The target is the bacterial ATP-dependent Clp protease adapter protein ClpS.

Target sequence: MSGNNDRREDGSLLTRKRSKTRRPSRFKVLLHNDDFTSMEFVVAVLQQIFHMEGGRATQVMLQVHNTGIGVAGIYPHSIAETKVTQVLSAARRSEHPLQCSMEPE

Starting nanobody: QLQLVESGGGLVQAGGSLRLSCTASGSSDGMGWFRQGPGKEREFVAVIRVSSGITYYVDSVKGRFTISRDNAKNTLYLQMNSLKSEDTAVYYCAAAIRRGSSIDDYWGKGTRVTVSS

Folding the sequences together gives this model.
Amino acid sequence: MSGNNDRREDGSLLTRKRSKTRRPSRFKVLLHNDDFTSMEFVVAVLQQIFHMEGGRATQVMLQVHNTGIGVAGIYPHSIAETKVTQVLSAARRSEHPLQCSMEPE
Amino acid sequence: QLQLVESGGGLVQAGGSLRLSCTASGSSDGMGWFRQGPGKEREFVAVIRVSSGITYYVDSVKGRFTISRDNAKNTLYLQMNSLKSEDTAVYYCAAAIRRGSSIDDYWGKGTRVTVSS
């Protein structure tokens, strides 16, 4: 006999309807300009960690350099956290102050 | 050639405060503080973009350290509060000048900060 399922056997039981609360499912990963991190390092990060082709990596690097911030990718929460950690670790090994953050899409 | 002269280092008890200063001989695009603890690699502490005033900190000092700059004097400051033994290091002032597609870095000689428990 299958286990007892949670049966709402009484049709009068109100299953609490979940409010329309949107939980972000995807997160932007952002690179921030600091004026110390070399442009070449930013391109290398975008290619190696974010798997960008060279032309697109250069465009995103220029956005970071010229506007102060650039979107490196959009991922589910756990992957975005991993990308942020990878960038910060790589920057510290290379003595760069490059900052990386994530925020909901 | 840009010259950077740090001052304000010293011995301080844990929980105490210290203010570092760095006077630059000219202007730059970015300035910052880096540190190297005994037997460790150098790490950034805080940087500031000169034109915008936007600042960034390493996570371990957020809420305790404040970077600031007096633009008229080309002087950079680091206010260090709630100091911990882990903050013991030689602190280096740095400046960056953007040259087209490259960045020229300039470094001071460093000032020693020792935090006693």
């Amino acid at each position: 006999m299958s286990g007892n399922n949670d049966r709402r056997e009484d049709g009068s039981l109100l299953t609490r309807k979940r409010s329309k609360t949107r939980r972000p499912s995807r997160f932007k990963v952002l690179l921030h300009n600091d004026d110390f991190t070399s442009m070449e390092f930013v391109v290398a990060v975008l290619q190696q960690i974010f798997h960008m082709e060279g032309g697109r990596a250069t465009q995103v690097m220029l956005q970071v350099h010229n506007t102060g911030i650039g979107v490196a990718g959009i991922y589910p929460h756990s992957i975005a956290e991993t990308k942020v950690t990878q960038v910060l670790s790589a920057a510290r090994r290379s003595e760069h102050p490059l900052q990386c953050s994530m925020e909901p899409e | 050639q840009l010259q950077l002269v740090e001052s304000g280092g010293g011995l301080v008890q844990a929980g105490g405060s210290l203010r570092l200063s760095c006077t630059a001989s000219g202007s730059s695009d970015g300035m910052g503080w880096f540190r190297q603890g005994p037997g460790k690699e150098r790490e950034f502490v805080a940087v500031i973009r000169v034109s915008s005033g936007i600042t960034y900190y390493v996570d371990s000092v957020k809420g305790r350290f404040t970077i600031s700059r007096d633009n008229a004097k080309n002087t950079l400051y680091l206010q260090m509060n709630s100091l911990k033994s882990e903050d013991t290091a030689v602190y280096y002032c740095a400046a960056a000048i953007r040259r087209g597609s490259s960045i020229d870095d300039y470094w001071g000689k460093g000032t020693r900060v020792t935090v006693s428990s």

All structures and binding effects described here, however plausible, are computed predictions and have not been measured.

## Mutant 1: D29R

D29R, in the binder's CDR1 (numbered sequentially along the chain), scores below the starting design, which remains the template for further mutations. The original aspartate only grazes target D35. An arginine might seem a better partner for that acid, but the mutant cannot be placed reliably on the target, so no contacts are available to explain the loss.

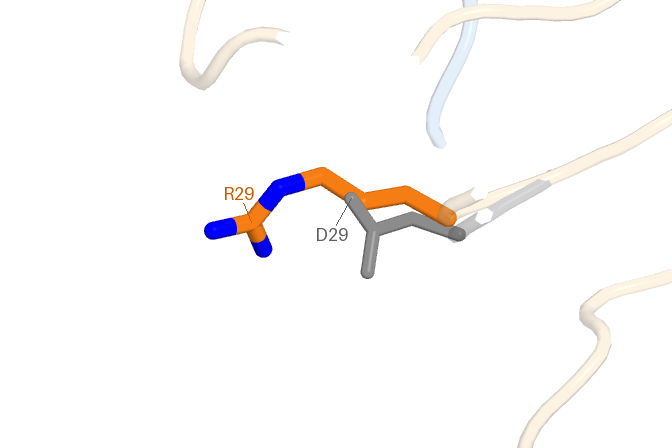
D29R is laid onto the template's pose with no target residue near enough to draw; close-ups show the old side chain in gray, the new in orange and target residues in blue. Dashes in these pictures mark polar contacts in a single prediction; only those that persist from model to model count as bonds in the text.

## Mutant 2: S51R

The CDR2 mutation S51R is predicted to be beneficial and enters the template. Neither serine nor arginine keeps a stable contact with ClpS, so direct interactions do not explain the gain. Added positive charge may complement target D34 and D35 from a distance, though that is only an inference.

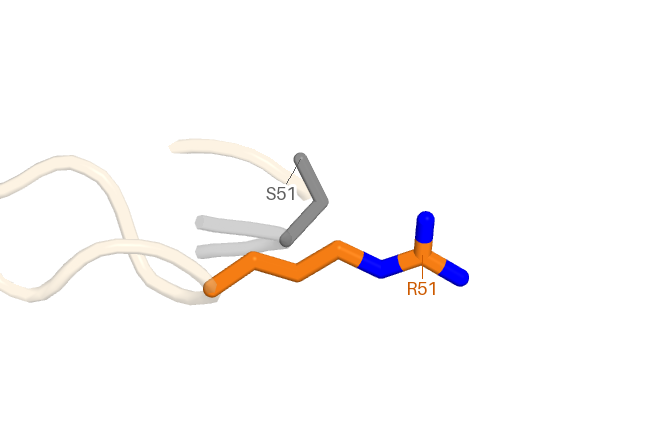
S51R is shown with no target residue close enough to draw.

## Mutant 3: R49S

R49S, also in CDR2, is far inferior by the score and is dropped. In the template, binder R49 lies against target N33 and D34 and forms a salt bridge with target D35. Serine has neither the reach nor the charge to do the same, and the mutant's pose becomes uncertain, suggesting that the arginine anchors the binder to this acidic loop.

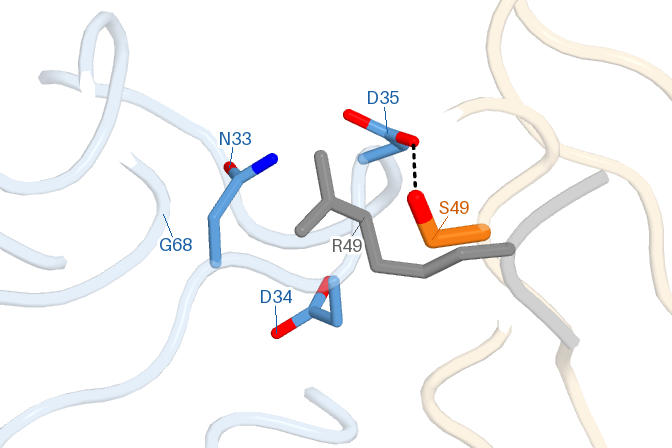
R49S is shown with target N33, D34, D35 and G68.

## Mutant 4: D105R

Reversing a charge late in CDR3 with D105R is computed to be highly favorable, and this mutant becomes the template. Where the aspartate hardly reaches target F36, the arginine rests against it and hydrogen-bonds to its backbone. Elsewhere, binder R98 exchanges its contacts with target H65 for one with target M39, and binder E41 no longer sits near the like-charged target E95. A firmer hold on F36 and a better charge match to an acidic surface probably both contribute.

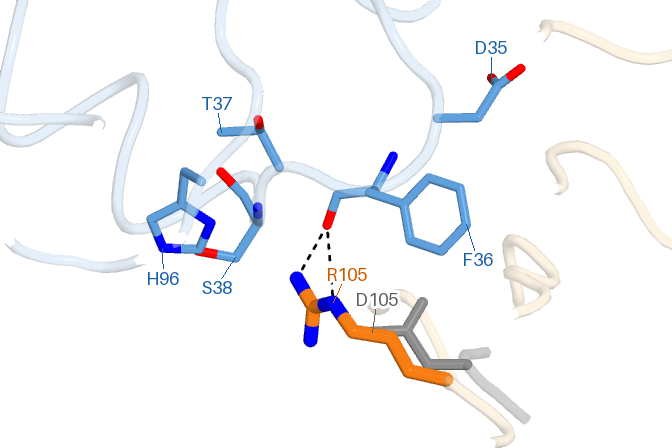
D105R is shown with target D35, F36, T37, S38 and H96.

## Mutant 5: I54R

I54R, in CDR2, scores far below the template and is not kept. Neither side chain engages the target consistently, leaving the drop unexplained by contacts. Extra positive charge is evidently not rewarded at every position in this loop.

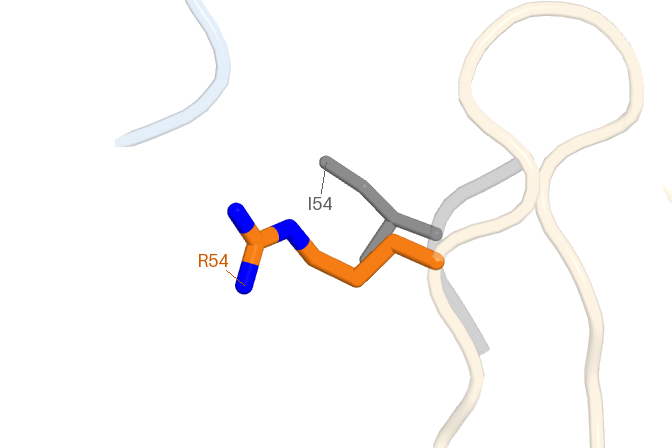
I54R appears without target residues, as none is within drawing range.

## Mutant 6: R99S

R99S, in CDR3, is predicted to be neutral, and the template keeps R99. Neither residue has a lasting partner on ClpS, which fits the tolerance. Binder R42, F44 and I103 gain contacts with target E95, R92 and D35, respectively, without any net benefit.

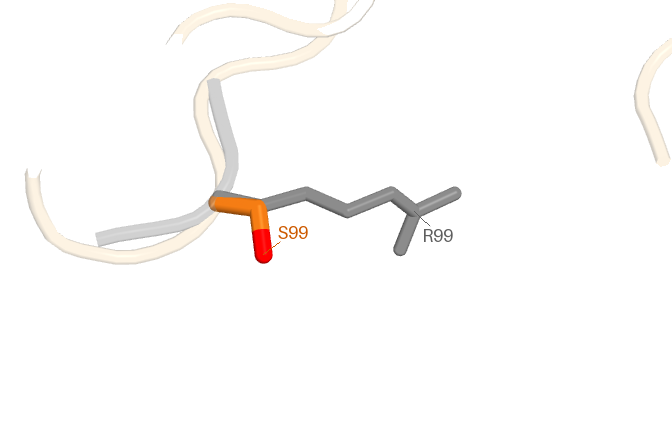
R99S is shown with no target residue near enough to include.

## Mutant 7: Y56L

Just beyond CDR2, Y56L is computed to be strongly unfavorable, so the tyrosine stays. Its ring spans target H32, D34 and Q99, whereas leucine reaches only the latter two. Binder R49 also loses its packing against target N33 and D34, and new contacts by binder R42 and R98 do not compensate. The broad ring may both cover the target's strand residues and help position R49.

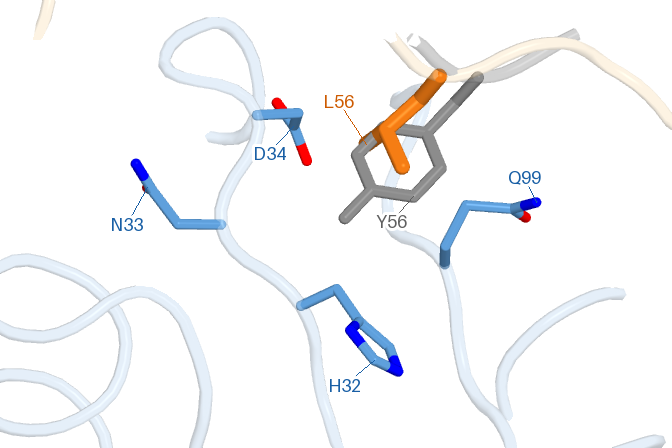
Y56L is shown with target H32, N33, D34 and Q99.

## Mutant 8: R105L

R105L is far inferior to the template by the score, and arginine is retained. Leucine still lies against target F36 but cannot donate a side-chain hydrogen bond to its backbone. Binder R98 returns from target M39 to H65, and binder E41 again approaches target E95, as when position 105 is aspartate. Nonpolar contact alone seems insufficient here, pointing to arginine's charge and hydrogen bonding.

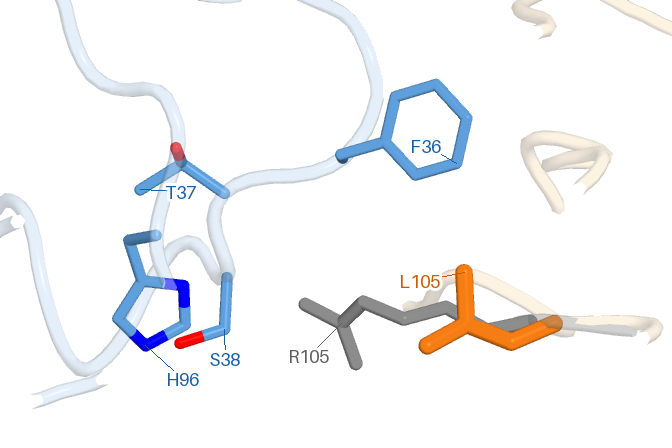
R105L is shown with target F36, T37, S38 and H96.

## Mutant 9: G100Y

G100Y, in the middle of CDR3, is predicted to be severely deleterious and is discarded. Glycine lightly brushes target M39, while tyrosine makes equally marginal contact with target H65 and N66. Binder R98 gains a salt bridge to target D35 and contact with H65, but loses target M39 and a hydrogen bond to N66. The ring may force the loop to rearrange while adding little interface of its own.

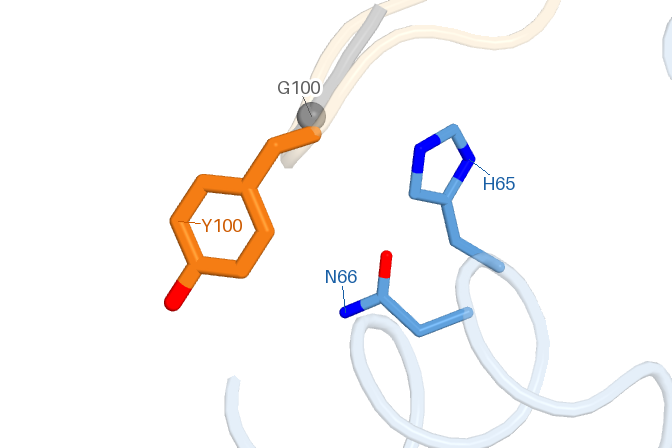
G100Y is shown with target H65 and N66, the old binder laid onto the new pose.

## Mutant 10: V50T

The CDR2 mutant V50T scores below the template and is set aside. Neither residue holds a contact with ClpS, and the added packing of binder R42 and R98 against target E95 and H65 does not explain a loss. Since the side chains are similar in size, the new hydroxyl may unsettle the loop beside binder R49.

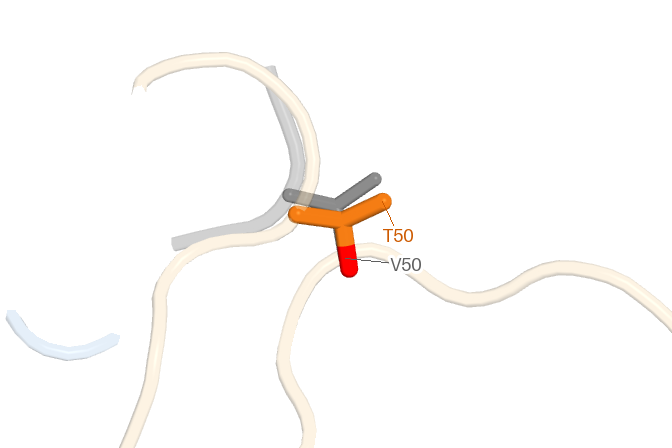
V50T is shown with no target residue in drawing range.

## Mutant 11: S101G

S101G, in CDR3, scores about level with the template and is not adopted. Serine and glycine both just skim target M39, and binder F44 picks up a contact with target R92. The serine side chain appears to contribute little.

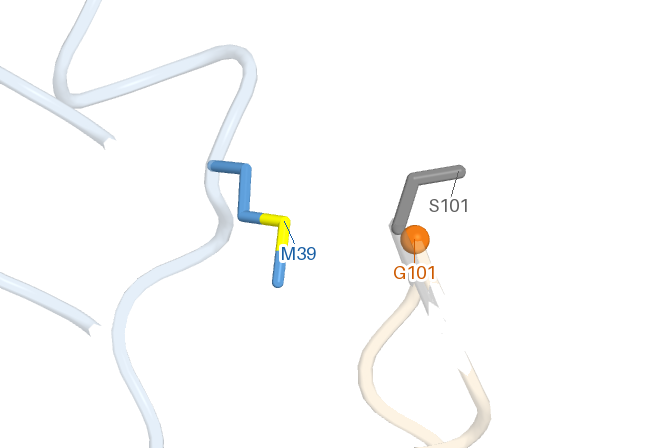
S101G is shown beside target M39.

## Mutant 12: I103T

I103T, further along CDR3, is superior by the score and joins S51R and D105R in the template. Isoleucine makes only glancing contact with target D35, F36, T37, S38 and H65, while threonine settles against F36. Binder R98 gives up target M39 and N66 for a hydrogen bond to target N33, and binder R42 and F44 gain packing against target E95 and R92. A smaller, more polar residue may fit this largely polar loop better and let the surrounding interface close.

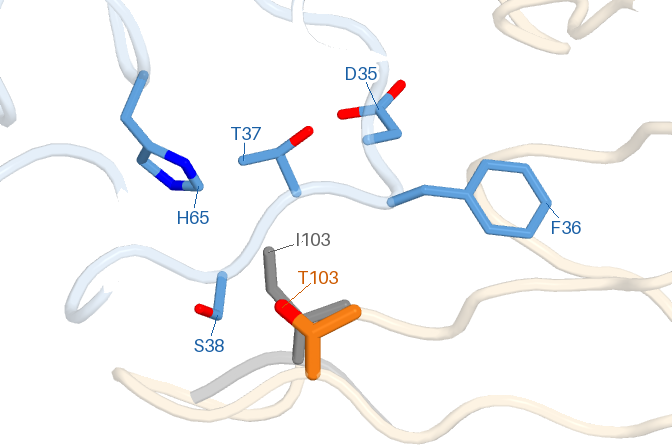
I103T is shown with target D35, F36, T37, S38 and H65.

## Mutant 13: G100V

G100V is computed to be unfavorable, leaving the template unchanged. Valine, like glycine, scarcely meets target M39, so the contacts offer no explanation. With tyrosine also disfavored here, CDR3 may depend on a backbone shape that glycine adopts most easily.

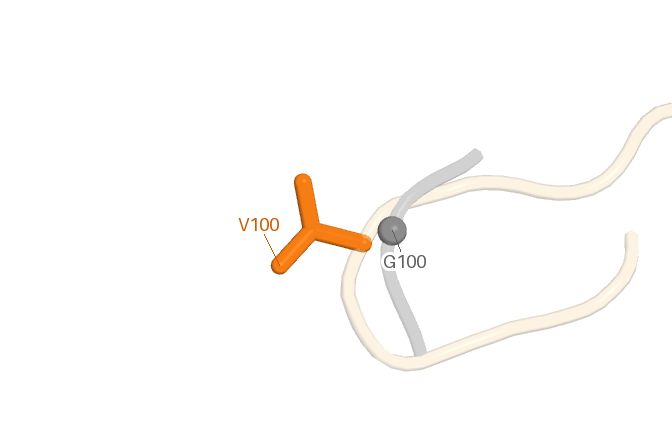
G100V appears with no target residue close enough to draw.

## Mutant 14: R49N

R49N scores far below the template and is rejected. Arginine lies along target N33, D34 and D35, whereas asparagine contacts only D35, with a hydrogen bond in place of the salt bridge. New hydrogen bonds from binder R98 and S101 to the backbone of target D34 and M39 do not make up the difference. A short, neutral donor seems a poor substitute for a long, charged one.

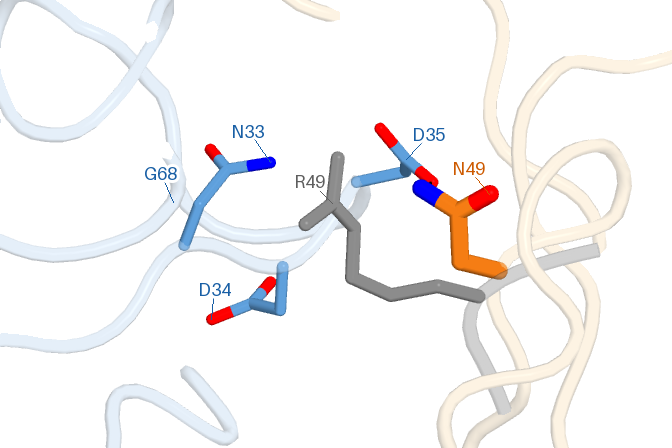
R49N is shown with target N33, D34, D35 and G68.

## Mutant 15: R49A

Trimming the same side chain with R49A is predicted to be strongly deleterious, and R49 stays. Alanine touches target D35 but loses N33, D34 and the salt bridge. Despite a few gains elsewhere, binder D29 loses contact with target D35, while target F36 loses the packing of binder T103 and the hydrogen bond from binder R105. Serine, asparagine and alanine all sacrifice length and positive charge, the likely common cause of their results.

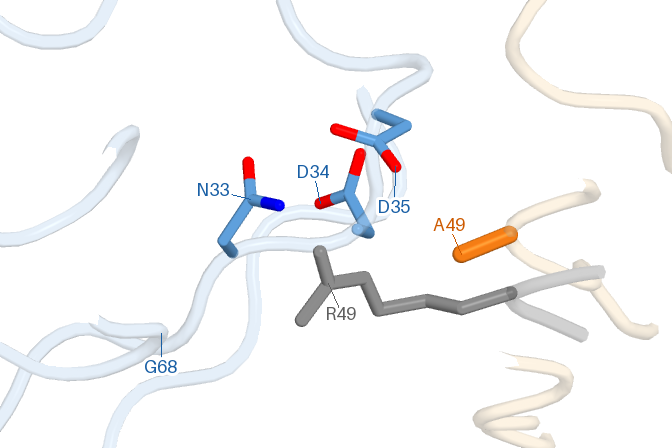
R49A is shown with target N33, D34, D35 and G68.

## Mutant 16: V47Y

V47Y, on the strand leading into CDR2, is greatly inferior by the score and is not carried forward. Tyrosine keeps valine's contacts with target F36 and P97 and extends to target D34. Binder F34 gains contact with target E95, but binder R49 loses its packing against target D35. The larger ring probably crowds R49 at a site where compact valine already fits.

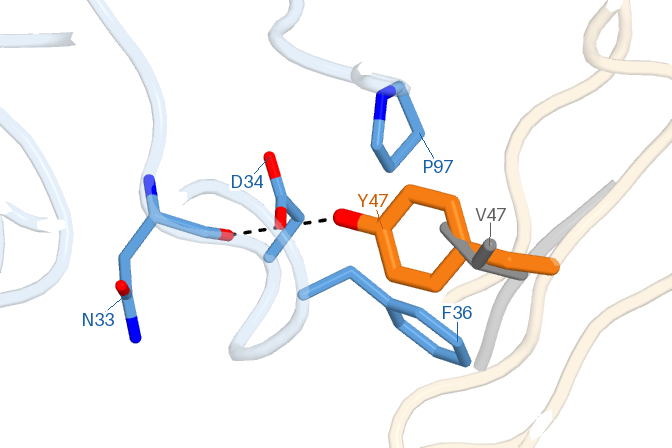
V47Y is shown with target N33, D34, F36 and P97.

## Mutant 17: A96Y

At the base of CDR3, A96Y is computed to be highly unfavorable, and alanine is kept. Alanine sits against target F36; tyrosine preserves that contact and adds packing and a hydrogen bond to target D35. However, the pose shifts: binder R42 loses its salt bridge to target E95 and binder D29 leaves target D35, although binder E41 now pairs with target R92. There appears to be too little room beside F36 for a ring.

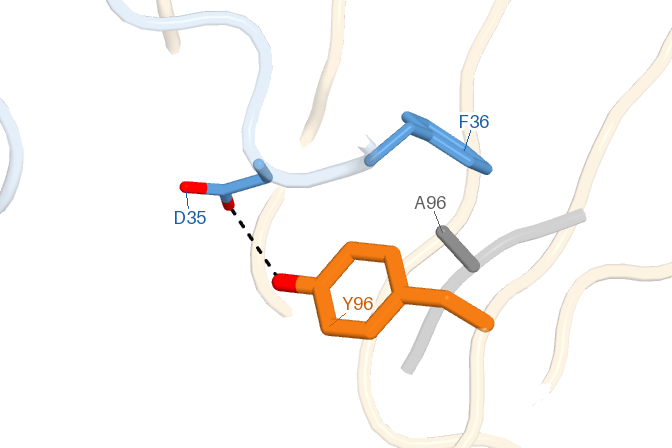
A96Y is shown with target D35 and F36.

## The resulting design and what ClpS favors

The best design is S51R+D105R+I103T, which scores far above the starting nanobody and has a confidently predicted interface.

Final sequence: QLQLVESGGGLVQAGGSLRLSCTASGSSDGMGWFRQGPGKEREFVAVIRVRSGITYYVDSVKGRFTISRDNAKNTLYLQMNSLKSEDTAVYYCAAAIRRGSSTDRYWGKGTRVTVSS

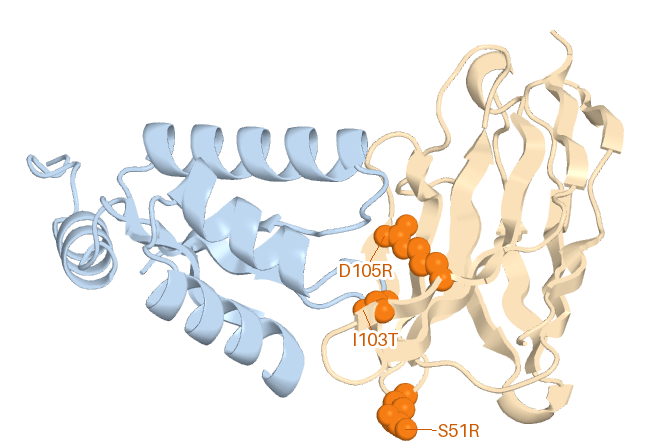
The final complex shows the target in pale blue and the binder in pale orange, with side chains that differ from the start as orange spheres.

The predictions favor a binder that surrounds target F36 and P97 without crowding them. Binder F34, V47, A94, A96, T103 and R105 enclose F36, while binder F44 and V47 cover P97. Compact side chains are preferred to tyrosine at binder positions 47 and 96, and threonine to isoleucine at 103.

Around this center, the predictions favor well-placed arginines. Binder R49 supplies reach and charge for target N33 through D35, and binder R105 hydrogen-bonds to target H96 and the backbone of F36 and E95. Binder R42 and R98 form modelled salt bridges with target E95 and D35, though neither is tested by mutation. Tyrosine is preferred at binder position 56, covering target H32, D34 and Q99, as are glycine at binder position 100 and, for less clear reasons, arginine at 51.

The changes to avoid, by these predictions, are short or neutral replacements for binder R49 or R105, loss of the ring at 56, and added bulk at 47, 96 or 100. Positions with little target contact also need care: R99S and S101G are tolerated, but D29R, V50T and I54R are all disfavored.